# Mutational analysis of a nanobody against a bacterial endonuclease

The target is a bacterial endonuclease, an enzyme that cuts within a nucleic acid strand, or possibly one domain of it.

Target sequence: MKPWYVYILRCADDTLYTGITNDLEMRLRTHAEGRGAKYTRGRLPVELLYREQATSRGEATRREMAIKRLPRQGKLALVGGQGG

The binder is a 124-residue nanobody, numbered sequentially rather than by an antibody scheme.

Starting sequence: QVQLQESGGGLVQPGGSLRLSCAASGRTENIILMGWFRQAPGKGREFVASIFLLSGGADYTDSVKGRFTISRDNAKNTMYLQMNNLKPEDTATYYCARLRVTGGPYTESHVSHWGQGTQVTVSS

The site on the target spans a helix bearing E25, L28, R29 and A32, a loop at L44 to V46, a strand from E47 to R51, and a helical stretch around V79. All structures and binding outcomes here are computed predictions, not laboratory measurements. Each trial mutates the parent, meaning the best design so far, and is compared with it.

## 1. S55->A

S55->A, in CDR2, leaves computed binding about level. The serine hydroxyl hydrogen-bonds to target E25 and R29, whereas alanine keeps only the backbone bond to E25. The hydroxyl appears dispensable, and the starting design remains the parent.

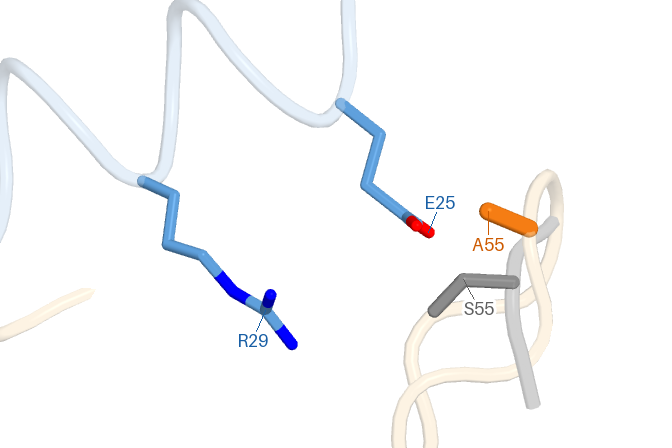
S55->A beside target E25 and R29, with the old side chain gray, the new one orange and target residues blue. Throughout, dashed lines are the polar contacts of just the one model drawn; the discussion ignores those that don't recur across predictions.

## 2. R27->F/N30->D

The CDR1 pair R27->F/N30->D makes little predicted difference and is not kept. Phenylalanine loses arginine's hydrogen bond to the backbone of target V79. N30 lies against target L48 to Y50 and bonds to the L49 backbone, while aspartate only grazes that strand. Binder R98 also loses its salt bridge to target E47, so the contact changes do not explain the even result.

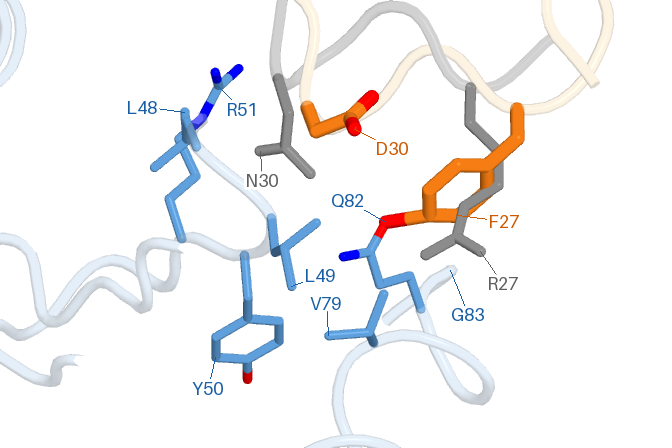
R27->F/N30->D with target L48 to R51, V79, Q82 and G83.

## 3. R27->Q/F52->N

R27->Q/F52->N, in CDR1 and CDR2, gives a large predicted loss, and the model cannot place the binder reliably. In the parent, R27 bonds to the target V79 backbone and F52 rests against target E25 and R29. Since the preceding trial tolerates losing R27, suspicion falls on F52, whose ring covers those long side chains as a small amide could not.

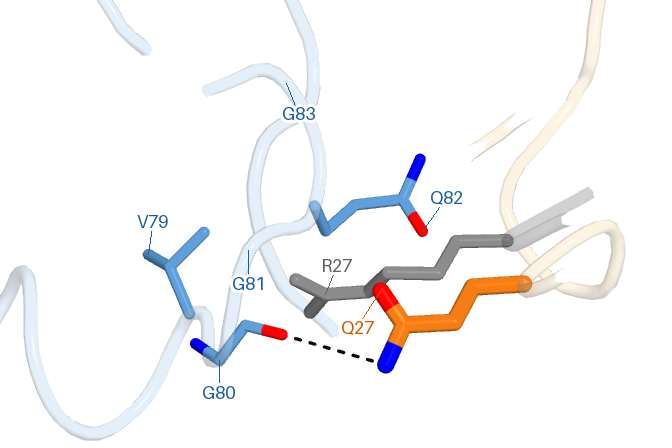
R27->Q near target V79 to G83.

## 4. V101->L

With V101->L, in CDR3, computed binding goes up. Valine touches target L28 and forms a backbone-to-backbone hydrogen bond with V46. Leucine keeps both and also contacts the V46 residue directly through packing. Its extra carbon probably fills this hydrophobic patch better, even though binder R100 loses a salt bridge to target E47. This variant becomes the parent.

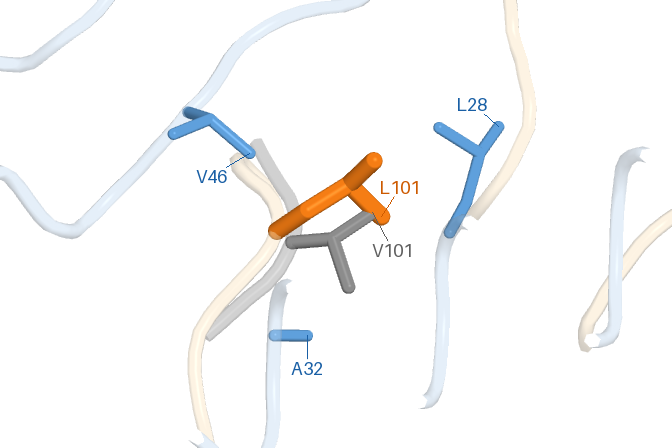
V101->L among target L28, A32 and V46.

## 5. S55->I/R100->H

S55->I/R100->H, in CDR2 and CDR3, comes out far behind in the prediction, with no dependable binding mode. Branched isoleucine may crowd target E25, where serine makes hydrogen bonds. Histidine may also fail to reproduce the contact of R100 with target P45. The two effects cannot be separated.

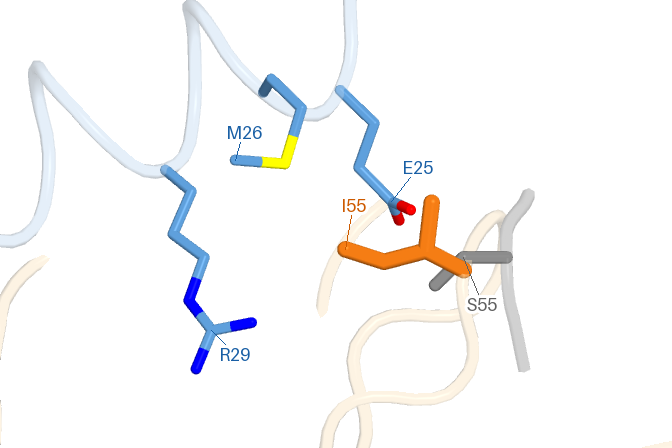
S55->I beside target E25, M26 and R29.

## 6. T102->N

Predicted binding is essentially unchanged by T102->N in CDR3. Both small polar residues lie against target P45, whose ring offers their side chains no hydrogen-bonding partner. The parent keeps threonine.

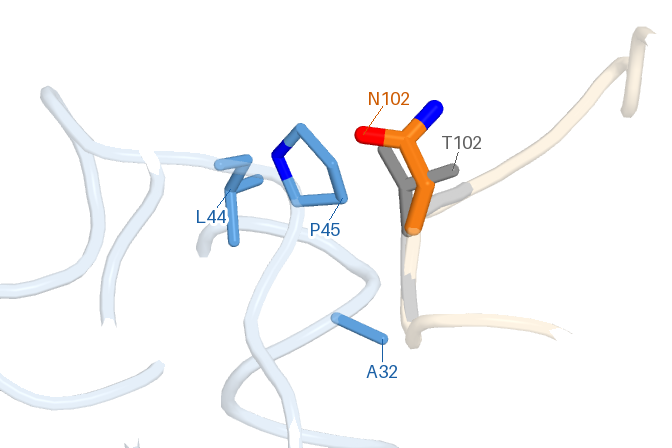
T102->N with target A32, L44 and P45.

## 7. L101->Y

L101->Y sends computed binding sharply down. Leucine fits against target L28 and V46, but the tyrosine variant has no well-defined placement. A rigid ring with a hydroxyl is plausibly too large for a patch that accepts valine and leucine.

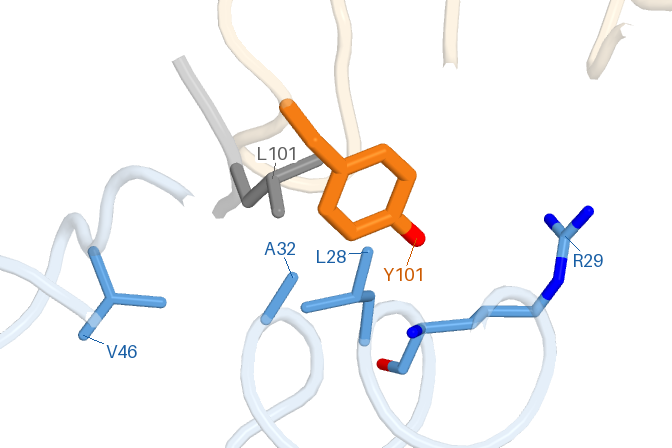
L101->Y with target L28, R29, A32 and V46.

## 8. L54->R/T102->W

L54->R/T102->W, in CDR2 and CDR3, yields a predicted gain. Position 54 exchanges side-chain packing against target E25 for a backbone hydrogen bond, without forming a salt bridge. Tryptophan retains the contact with target P45, and aromatic faces generally stack well on proline. Nearby, binder H110 regains contact with P45, and R98 recovers a bond to the target L48 backbone. Neither mutation can be credited alone, and both enter the new parent.

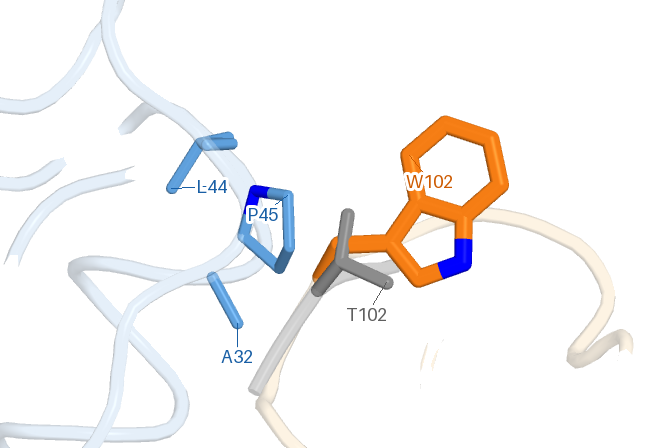
T102->W with target A32, L44 and P45.

## 9. S55->N

The result of S55->N is a large predicted loss. Serine bonds to target E25 through both backbone and side chain, while the asparagine variant cannot be positioned with confidence. With alanine tolerated and the isoleucine-containing variant far behind, size seems to matter more here than polarity.

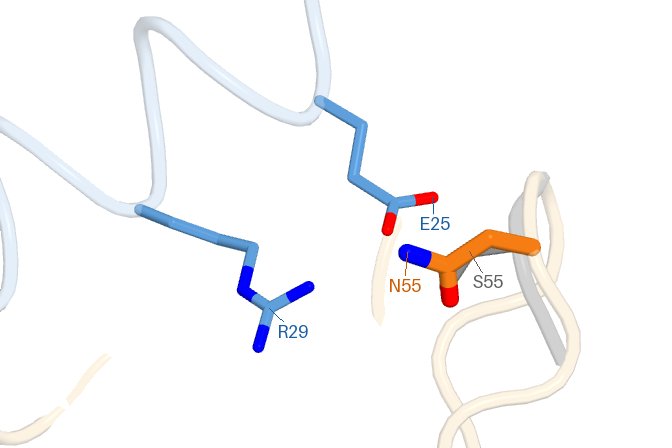
S55->N superimposed on the parent's pose, beside target E25 and R29.

## 10. I32->Q

Computed binding falls steeply with I32->Q in CDR1. Isoleucine sits against target L28 and L48. With glutamine the binder shifts, and the new side chain instead touches target G80 and bonds to its backbone. Binder R54 loses its bond to E25, and R98 leaves E47 and L48. A polar amide seems a poor match for the two leucines.

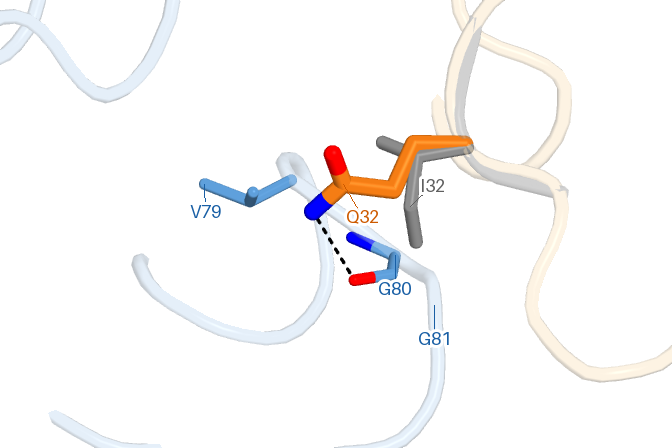
I32->Q near target V79, G80 and G81, with the parent superimposed on the variant's pose.

## 11. L101->M

L101->M also finishes far behind in the prediction, leaving the binding mode uncertain. In this parent, leucine contacts target L28 and A32. Methionine is hydrophobic too, but longer and more flexible. Taken with valine and tyrosine, it suggests a need for a compact, branched side chain.

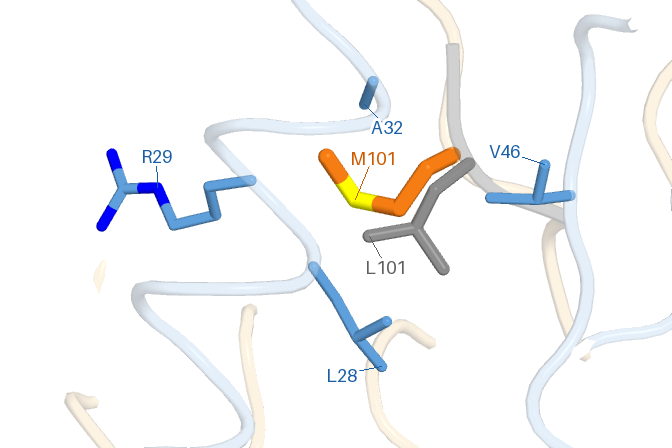
L101->M superimposed on the parent's pose, among target L28, R29, A32 and V46.

## 12. F52->H/S112->L

A large predicted loss follows F52->H/S112->L, in CDR2 and CDR3, and no reliable complex emerges. F52 covers target E25 and R29, whereas S112 only brushes E47. Histidine is smaller and more polar than phenylalanine, and both variants that replace F52 fare badly. That implicates F52, although each carries a second mutation.

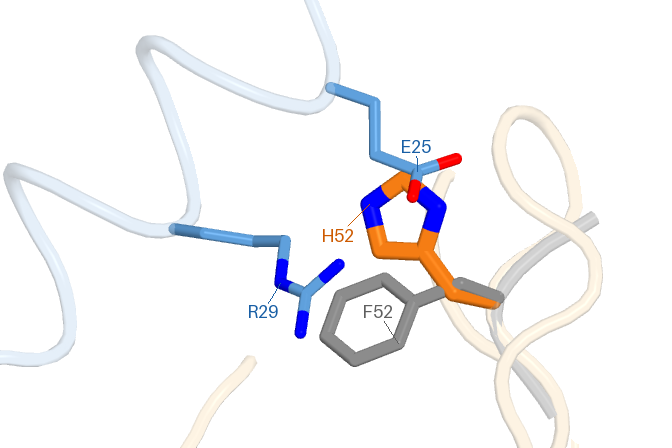
F52->H superimposed on the parent's pose, beside target E25 and R29.

## 13. R27->S

R27->S scarcely moves computed binding. Arginine's bonds to the backbone of target V79 and G80 disappear, and serine makes no lasting contact, though binder N30 gains a bond to target R51. Position 27 again looks peripheral. The parent is unchanged.

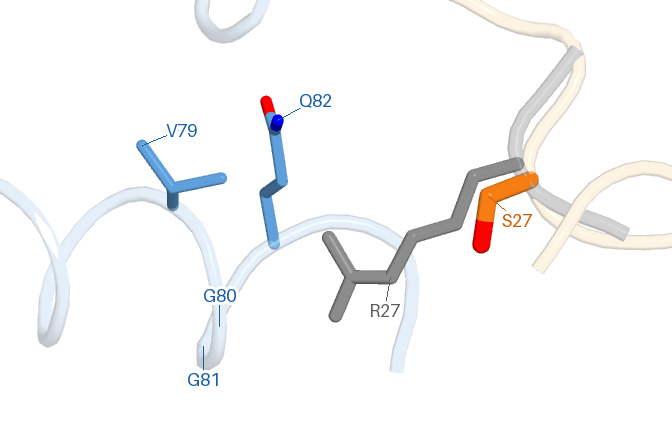
R27->S near target V79 to Q82.

## 14. R54->S

R54->S draws roughly level with the parent in the prediction and is not adopted. Serine keeps the backbone bond to target E25 and lies against that residue. Arginine's charge thus seems unnecessary, which hints that W102 drives the gain in trial 8, although removing L54 could also contribute.

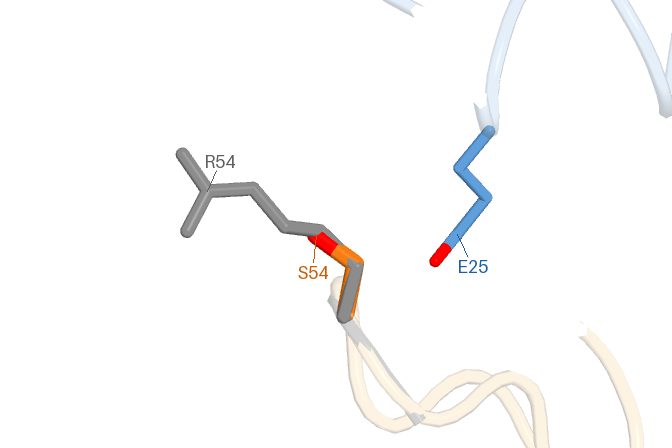
R54->S beside target E25.

## 15. R100->A/H110->P

With the CDR3 pair R100->A/H110->P, computed binding drops heavily and the model settles on no trustworthy placement. Both original residues touch target P45, and R100 forms a salt bridge with E47 in this parent. Alanine removes that reach and charge, while proline may distort the loop. Either could be responsible.

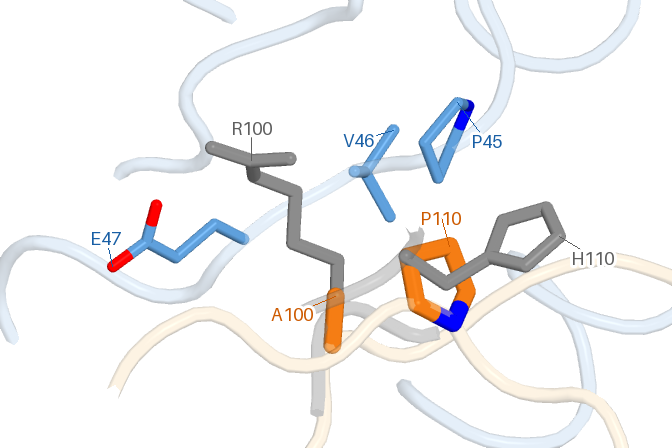
R100->A/H110->P with target P45, V46 and E47.

## 16. G57->D

G57->D, in CDR2, comes out ahead in the prediction. Glycine makes no lasting contact, whereas aspartate lies against target R29 and forms a salt bridge with it. This attraction apparently outweighs both the nearby negative charge of target E25 and the lost contact between binder I32 and target L28. The mutation is kept.

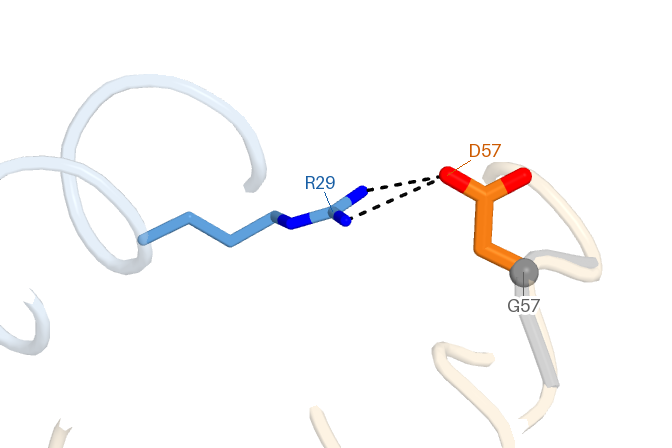
G57->D beside target R29.

## What the predictions favor

The best design is that of trial 16, carrying L54->R/G57->D/V101->L/T102->W. Its predicted binding is far better than that of the starting design, and its interface is modelled with confidence.

Final sequence: QVQLQESGGGLVQPGGSLRLSCAASGRTENIILMGWFRQAPGKGREFVASIFLRSGDADYTDSVKGRFTISRDNAKNTMYLQMNNLKPEDTATYYCARLRLWGGPYTESHVSHWGQGTQVTVSS

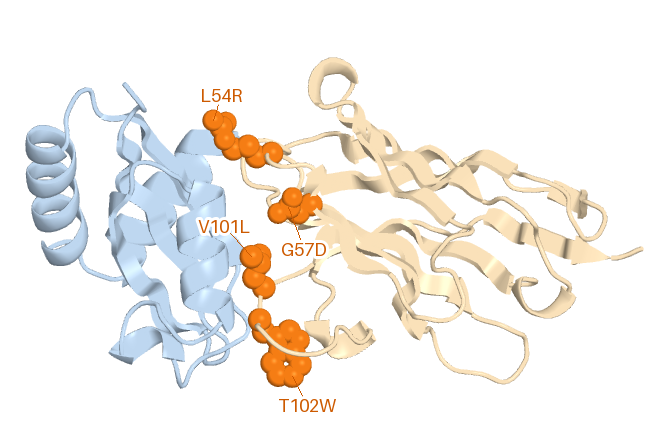
The final complex, with the target pale blue, the binder pale orange and side chains that differ from the start as orange spheres.

The predictions favor hydrophobic side chains around target L28 and L48: leucine at binder position 101 and isoleucine at 32. Against the target helix, they favor a small residue at 55, aspartate at 57 to pair with R29, and probably phenylalanine at 52. Around target P45, tryptophan at 102 is the likely preference, with R100 and H110 best retained. Binder R98 pairs with target E47 in the final model, but is never mutated.

Positions 27 and 54 tolerate quite different side chains. The changes to avoid are tyrosine or methionine at 101, glutamine at 32, larger residues at 55 and, less certainly, polar replacements for F52.